At the centre of this site sits a valine exposed on a loop, a small greasy patch with prolines close by and lysines around its edge. A binder must cover the patch while answering the charge beside it. The target is a DUF1573 domain-containing protein from Muribaculaceae, and the binder is a 63-residue minibinder. No binding was measured here: structures and outcomes alike are computed.

Target sequence: MKRFQVFIAAFAVCAVQTFAAQPLAAPLSPNHNFGNIAEKGGRVSCEFKVVNTGDKPLVFISATAACGCTKPKVPKQPVAPGDTAVVVVSYDPYGRPGEFNKTVTVKTNAKPSKLKLRITGTVIPGK

Starting binder sequence: SYYYYLDYFYYLLRNPDLSERDRRLMRDLLEQVEAMPPELEEEGRRILEAVYDYYEDFRRRAA

Folding the sequences together gives this model.
């Protein structure tokens, strides 16, 4: 019994070590609502804070959006375990009155490799 | 190429001006990339390429 319990304890220690051997990208909030924005007020931007909740470095490889109206920017510095990175997303409301709902796909070295961020709001026509 | 970035980062690991935090971060990243299977070599290259400009800027400032 005592010798068997020692082996179980040793196995549990090894299992814990393998349990957290990867980067993990955890956005604090994957959605941002700009509210009402003026059509001719110029680009608006917001920040998405992403925490590396893993135990290995997190790298942002690329970020894409379906529309040139939406421009993501990712940091180039690797994110250490426990650290927070900022992804900036901007939106150009010119010529786009009404509600919008745009998705940005961020590729990382984590699994799953794709992180989805979403911006919403309403473009008020005029001025 | 993949091997250019590997050589670059291994050379940078020997730079005495690199902080111990950045050195450990870079070593852990290289370990992850080199553990990837051969069919994912292009993905490994893209990971290294994504951080290359950051460390190249650091290297120039540290020199």
């Amino acid at each position: 019994m005592k010798r068997f319990q020692v082996f179980i304890a040793a196995f549990a220690v090894c299992a814990v070590q393998t349990f957290a051997a990867q980067p993990l990208a955890a956005p604090l909030s994957p959605n941002h609502n700009f509210g009402n924005i003026a059509e001719k007020g110029g680009r608006v931007s917001c920040e998405f804070k992403v925490v590396n909740t893993g135990d290995k470095p997190l790298v942002f490889i690329s970020a894409t959006a379906a529309c040139g109206c939406t421009k993501p920017k990712v940091p180039k510095q690797p994110v250490a375990p426990g650290d927070t990175a900022v992804v900036v997303v901007s939106y150009d409301p010119y010529g786009r009155p009404g509600e919008f709902n745009k998705t940005v796909t961020v590729k990382t070295n984590a699994k799953p490799s794709k992180l989805k961020l979403r911006i919403t709001g309403t473009v008020i026509p005029g001025k | 190429s993949y091997y250019y970035y590997l050589d670059y980062f291994y050379y940078l690991l020997r730079n005495p001006d690199l902080s111990e935090r950045d050195r450990r971060l870079m070593r852990d990243l290289l370990e992850q990339v080199e553990a990837m299977p051969p069919e994912l070599e292009e993905e490994g290259r893209r990971i290294l390429e994504a951080v290359y400009d950051y460390y190249e800027d650091f290297r120039r400032r540290a020199a």

The valine is V59 of the target. In the starting model, L29 on the binder's helix 2 and I47 and V51 on its helix 3 covered it. Around them, L25 lay against the target's P57 and A80, D28 against P57, and Q32 against K56. Y54 met K76, Q77 and P78, with a hydrogen bond to Q77, and Y55 also touched P78. Three salt bridges framed the site: binder R21 with target D83, E43 with K107, and D53 with K76.

Each round made its replacements together in the parent sequence, the best design so far, so shared outcomes cannot be divided among them.

## Round 1: positions 28, 43 and 50

The replacements were D to Y at position 28, E to I at position 43 and A to F at position 50. The set was strongly disfavored by the calculation, and the parent sequence stayed. D28 had touched P57, E43 had paired with K107, and A50, on helix 3, had only grazed V59 and its neighbors. No dependable placement of the variant emerged, so its new contacts are unknown. Phenylalanine's bulk may have been too much for the space beside V59.

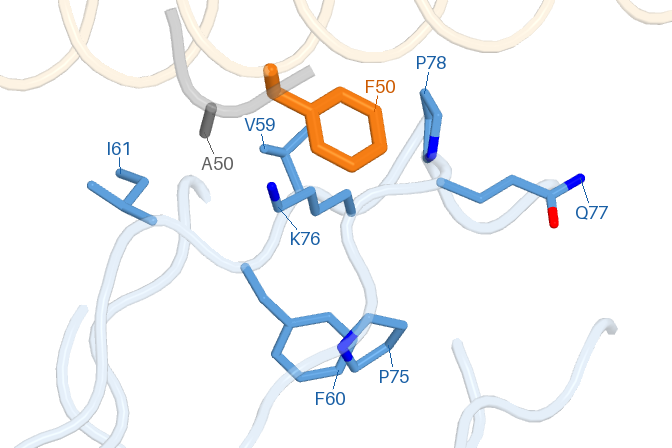
A to F at position 50, with the old side chain in gray, the new one in orange and target residues including V59, I61 and K76 in blue. These views use one predicted model apiece and draw its polar contacts as dashes; the text goes by what most predictions agree on, which may be fewer bonds.

## Round 2: positions 29 and 43

L became Q at position 29, and E became Q at position 43. Strongly disfavored by the calculation, the pair was dropped. L29 had covered V59 from helix 2, while E43 had held K107 from helix 3. The model gave no trustworthy arrangement for the new side chains. Glutamine carries no charge, so losing the attraction to K107 is one possible reason.

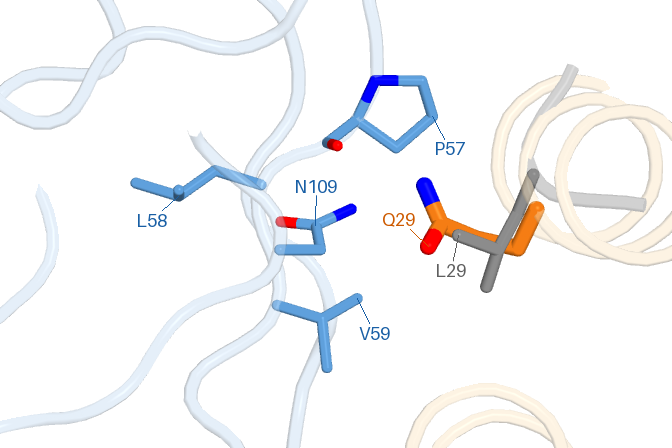
L to Q at position 29, laid onto the earlier design's pose, near target residues P57, V59 and N109.

## Round 3: positions 21, 25 and 53

This round combined R to V at position 21, L to E at position 25 and D to Y at position 53. The calculation strongly disfavored the combination, and the parent sequence was unchanged. R21 and D53 had formed salt bridges with D83 and K76, and L25 had rested on P57 and A80. None of the replacements could be placed reliably. Glutamate probably suits that nonpolar surface poorly, though the other two changes may matter as much.

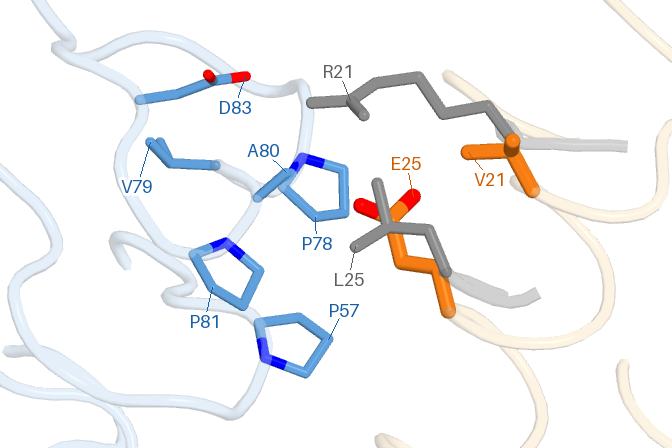
L to E at position 25 and R to V at position 21, near target residues P57, A80 and D83.

## Round 4: positions 29 and 53

Here L was changed to M at position 29 and D to Y at position 53. Again the calculation strongly disfavored the change, and neither replacement was kept. L29 had covered V59, and D53 had paired with K76. With no settled binding arrangement, the variant's contacts cannot be compared. Methionine is nonpolar, as leucine is, so polarity does not explain the result at position 29.

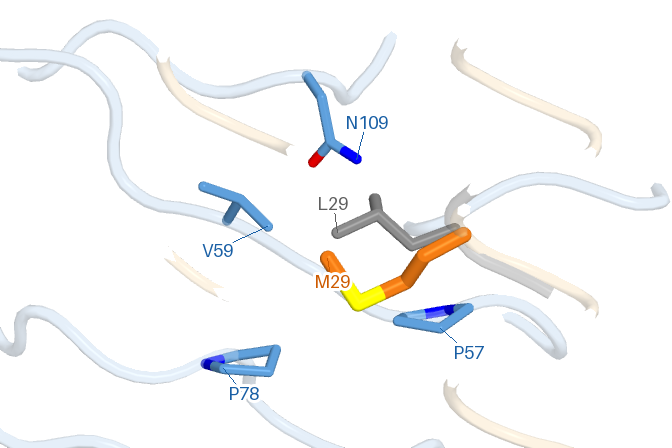
L to M at position 29, near target residues P57, V59 and P78.

## Round 5: positions 29 and 32

Both replacements fell on helix 2: L to F at position 29 and Q to S at position 32. They were strongly disfavored by the calculation and not carried forward. The parent's L29 had lain on V59 and its Q32 on K56; where the new side chains would go remained unresolved. Serine is shorter than glutamine and may not reach K56, but the larger ring at position 29 could equally be involved.

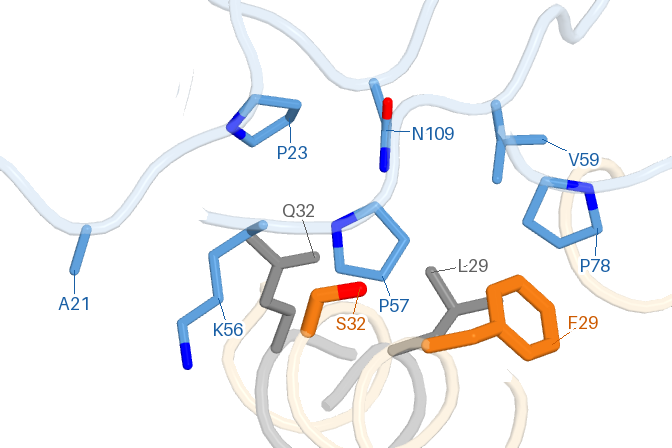
L to F at position 29 and Q to S at position 32, near target residues K56, V59 and N109.

## Round 6: positions 28 and 50

D was replaced by V at position 28, and A by K at position 50. The outcome was strongly disfavored by the calculation, leaving the parent sequence in place. D28 had touched P57, and A50 had made only marginal contact around V59. The variant had no reliable predicted interface. Lysine is much larger than alanine, and crowding near V59 is a plausible cause.

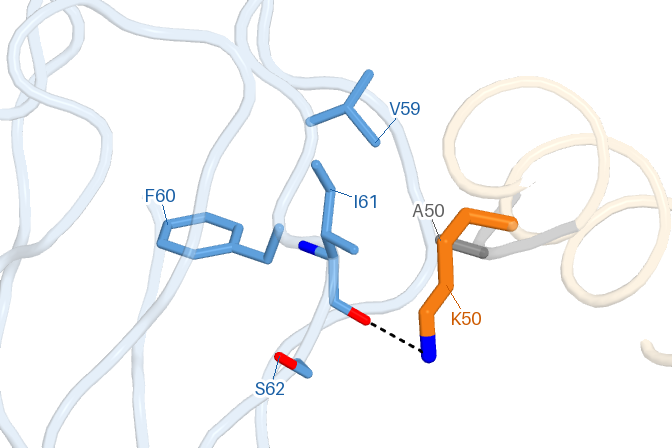
A to K at position 50, near target residues V59, F60 and I61.

## Round 7: positions 25, 32 and 47

Three replacements were made: L to I at position 25, Q to E at position 32 and I to V at position 47. Together they were favored by the calculation, and all three entered the parent sequence. I25 kept P57 but exchanged A80 for P78. E32 left K56 and formed a hydrogen bond to N109, while the smaller V47 made lighter contact with V59, I61 and N109. Elsewhere, D28 gained a salt bridge with K56 and L29 reached P78. The new pairing of opposite charges at K56 may have helped.

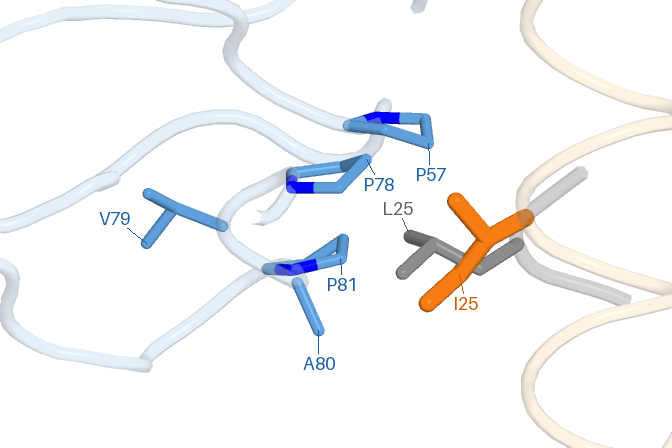
L to I at position 25, near target residues P57, P78 and A80.

## Round 8: positions 29 and 43

The new parent received L to A at position 29 and E to M at position 43. This was disfavored by the calculation, plainly but not drastically, and the parent was retained. L29 had touched P57, V59 and P78; A29 kept only P57. M43 gained I61 and N109 where E43 had no steady partner. I25 moved from P57 to A80, A50 gained P78, and D53 gained a hydrogen bond to Q77. Alanine's small size probably left V59 less well covered.

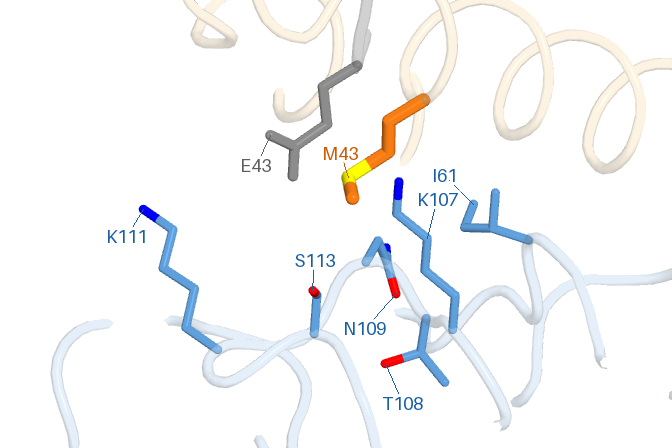
E to M at position 43, near target residues I61, K107 and N109.

## Round 9: positions 40 and 53

L to M at position 40 was paired with D to Y at position 53. The calculation favored the pair, and both became part of the parent sequence. Position 40, in a loop, had no steady target contact before or after. D53 had touched and paired with K76; Y53 gave up the charge pairing but still lay against that lysine. E43 gained contact with K107, and D57 with Q77. The approach of E43 to a lysine of opposite charge may have contributed.

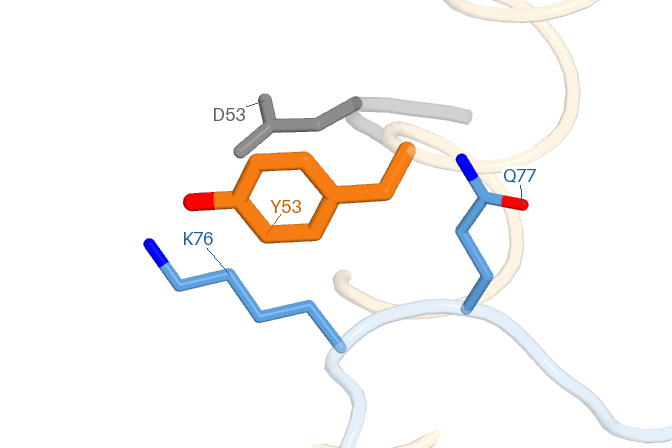
D to Y at position 53, with the old binder laid onto the new pose, near target residues K76 and Q77.

## Round 10: positions 29, 46 and 53

L went to V at position 29, R to E at position 46 and Y to E at position 53. Strongly disfavored by the calculation, the three were set aside. The binder shifted on the target. V29 had only slight contact with P57 and V59 and lost P78, while E53 lost K76. E46 kept I61 and paired with K107, but E43 lost that same lysine. I25 and V51 gained contacts, and A50 lost V59. Valine's smaller side chain may cover the patch less fully than leucine's.

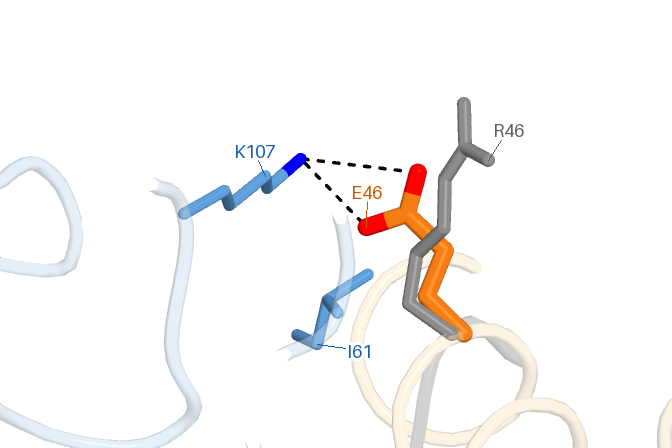
R to E at position 46, with the old binder laid onto the new pose, near target residues I61 and K107.

## Round 11: positions 29 and 32

Lysine replaced L at position 29 and E at position 32. The calculation strongly disfavored the double change, and the parent sequence stood. L29 had covered P57, V59 and P78, and E32 had contacted and hydrogen-bonded to N109. No firm position was predicted for either lysine. A charged side chain is a poor match for the nonpolar surface under position 29, which may account for part of the loss.

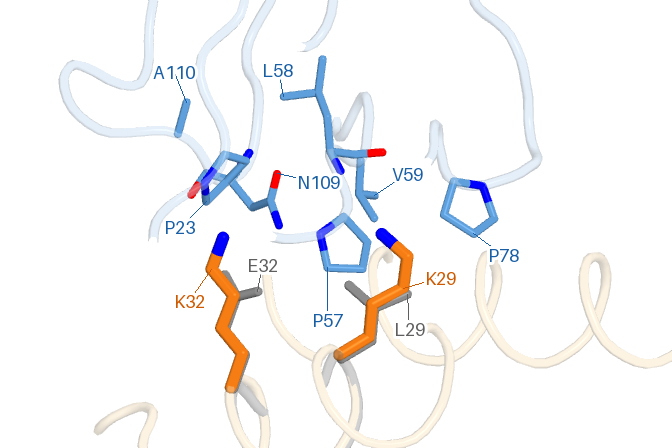
L to K at position 29 and E to K at position 32, laid onto the earlier design's pose, near target residues P57, V59 and N109.

## Round 12: positions 28, 46 and 57

The set was D to S at position 28, R to K at position 46 and D to N at position 57. It was neither favored nor disfavored by the calculation, and the parent sequence was kept. S28 held P57 but lost K56 and its salt bridge. K46 still lay on I61, and N57 added a hydrogen bond to its contact with Q77. V47 lost V59. The gain at Q77 may have offset losses elsewhere.

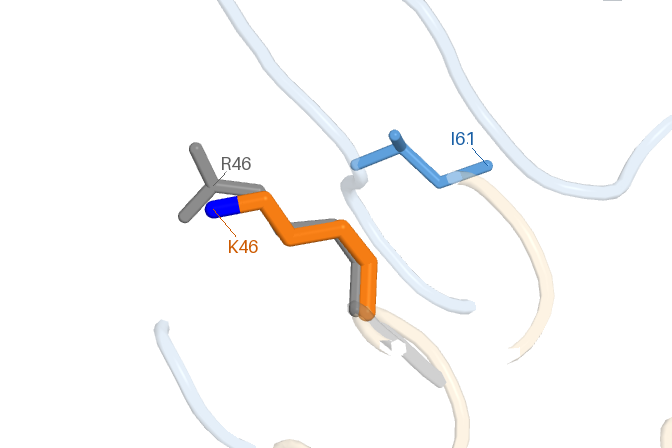
R to K at position 46, near target residue I61.

## Round 13: positions 44 and 50

On helix 3, G gave way to A at position 44 and A to S at position 50. Both were carried forward, the pair being favored by the calculation. Position 44 had no steady target contact in either model, and S50 remained against V59 just as A50 had. The listed contacts therefore do not explain the improvement. They show only that a small polar side chain could occupy the place beside V59.

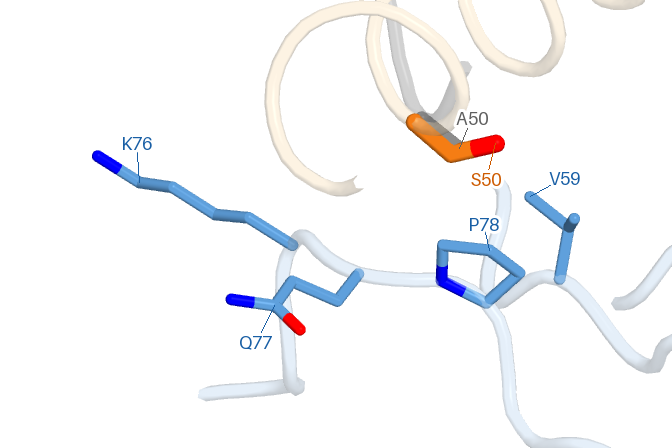
A to S at position 50, near target residues V59, K76 and P78.

## Round 14: positions 28 and 50

D to Q at position 28 was tried with S to M at position 50. The result was strongly disfavored by the calculation, so the parent sequence remained. D28 had contacted P57 and K56, with a salt bridge to the latter, and S50 had touched V59. The variant's interface could not be modelled with confidence. Methionine's greater size may have crowded the space near V59.

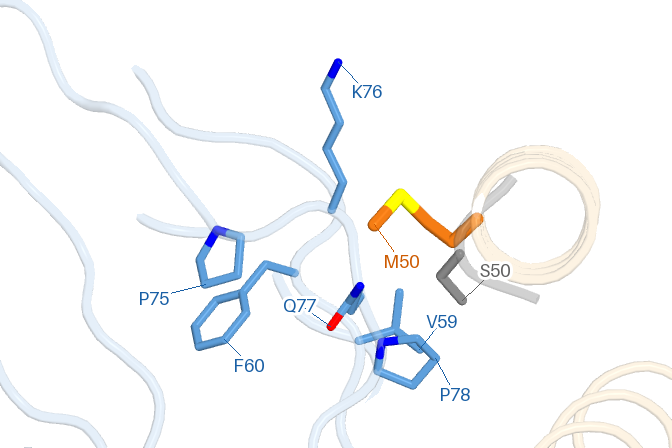
S to M at position 50, near target residues V59, K76 and P78.

## Round 15: positions 46, 50 and 53

Three helix 3 residues changed: R to M at position 46, S to L at position 50 and Y to W at position 53. They were strongly disfavored by the calculation, and none was retained. The parent residues had touched I61, V59 and K76 respectively; the replacements had no dependable contacts to set against these. Leucine is larger than serine, so crowding at position 50 is again possible, but the other changes cannot be excluded.

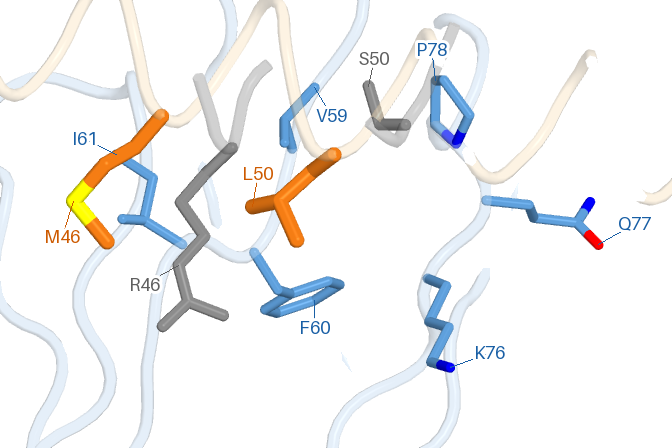
S to L at position 50 and R to M at position 46, near target residues V59, I61 and K76.

## Round 16: positions 32 and 47

E was replaced by T at position 32, and V by E at position 47. Strongly disfavored by the calculation, the variant was discarded. E32 had held N109 by contact and hydrogen bond, and V47 had lain on V59. No convincing bound model was obtained. Putting a negative charge where valine had met valine may have been costly.

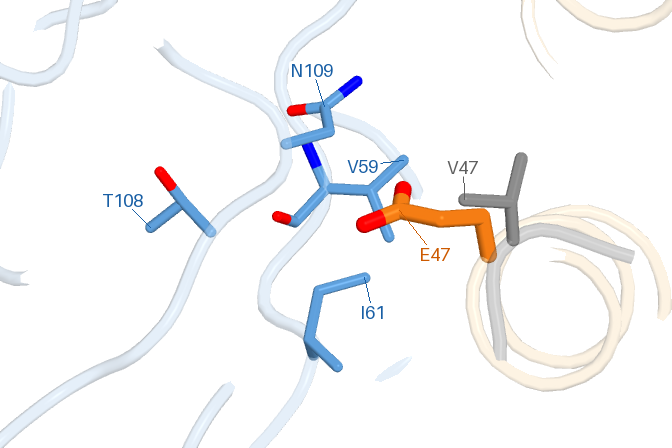
V to E at position 47, laid onto the earlier design's pose, near target residues V59, I61 and N109.

## Round 17: positions 43 and 54

The replacements were E to D at position 43 and Y to F at position 54. The calculation ranked the variant level with its parent, neither favored nor disfavored, and the parent sequence was kept. D43 preserved the salt bridge with K107 and touched I61, and F54 stayed on P78, though V47 lost V59. Aspartate carries the same negative charge as glutamate, which probably explains the surviving salt bridge.

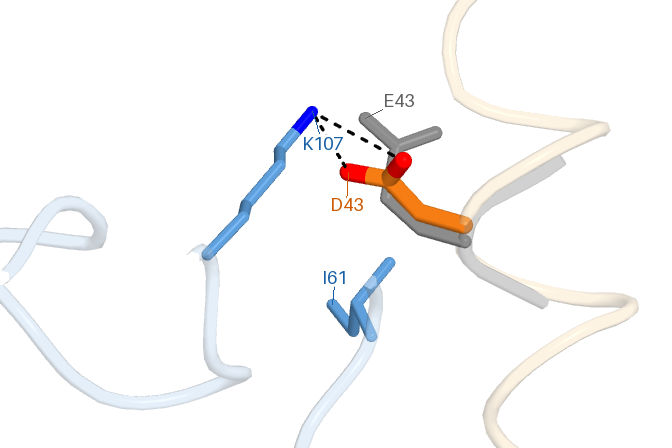
E to D at position 43, near target residues I61 and K107.

## The resulting design

The best design overall was the parent sequence set in round 13, strongly favored by the calculation over the starting binder.

Final binder sequence: SYYYYLDYFYYLLRNPDLSERDRRIMRDLLEEVEAMPPEMEEEARRVLESVYYYYEDFRRRAA

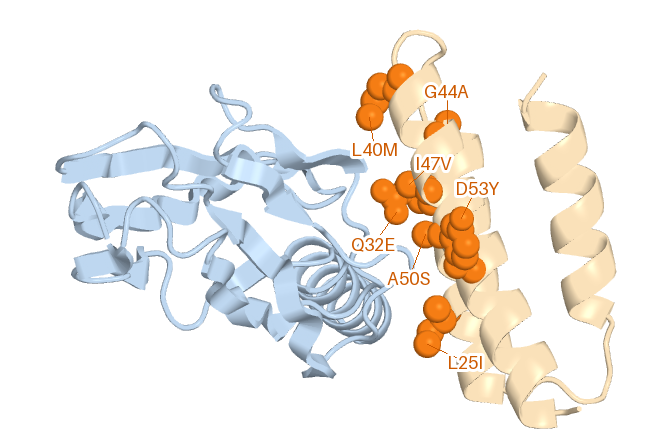
The whole final complex, with the target in pale blue, the binder in pale orange and side chains that differ from the start as orange spheres.

## What this target wants from a binder

The predictions favor a nonpolar center with charges placed around it. At position 29, leucine covers P57, V59 and P78; none of the six alternatives was favored, though each was tested in company and the failure of methionine remains unexplained. Isoleucine at position 25 and valine at position 47 belong to a favored set, while glutamate at either place appeared only in strongly disfavored ones. Position 50 calls for a small side chain: alanine and serine were accommodated, whereas every set bringing in F, K, M or L there was strongly disfavored.

At the edge, position 43 is best kept acidic to face K107, since aspartate preserved that pairing and no set with an uncharged replacement was favored. Arginine at position 21 matches D83, though its only replacement was tested with two others. Glutamate at position 32 reaches N109, and aspartate at position 28 pairs with K56, although the neutral round with serine suggests that this pairing may be dispensable. Lysine can stand in for arginine at position 46 beside I61.

Tyrosine at position 53 lies on K76, but its benefit depended on the background or its companions, as two earlier sets containing it failed. An aromatic ring at position 54 suits P78, and aspartate or asparagine at position 57 can meet Q77. What the predictions advise against is bulk at position 50, charge against V59 and the loss of negative charge opposite K107. All these lessons come from grouped replacements, so each remains an inference to be tested singly.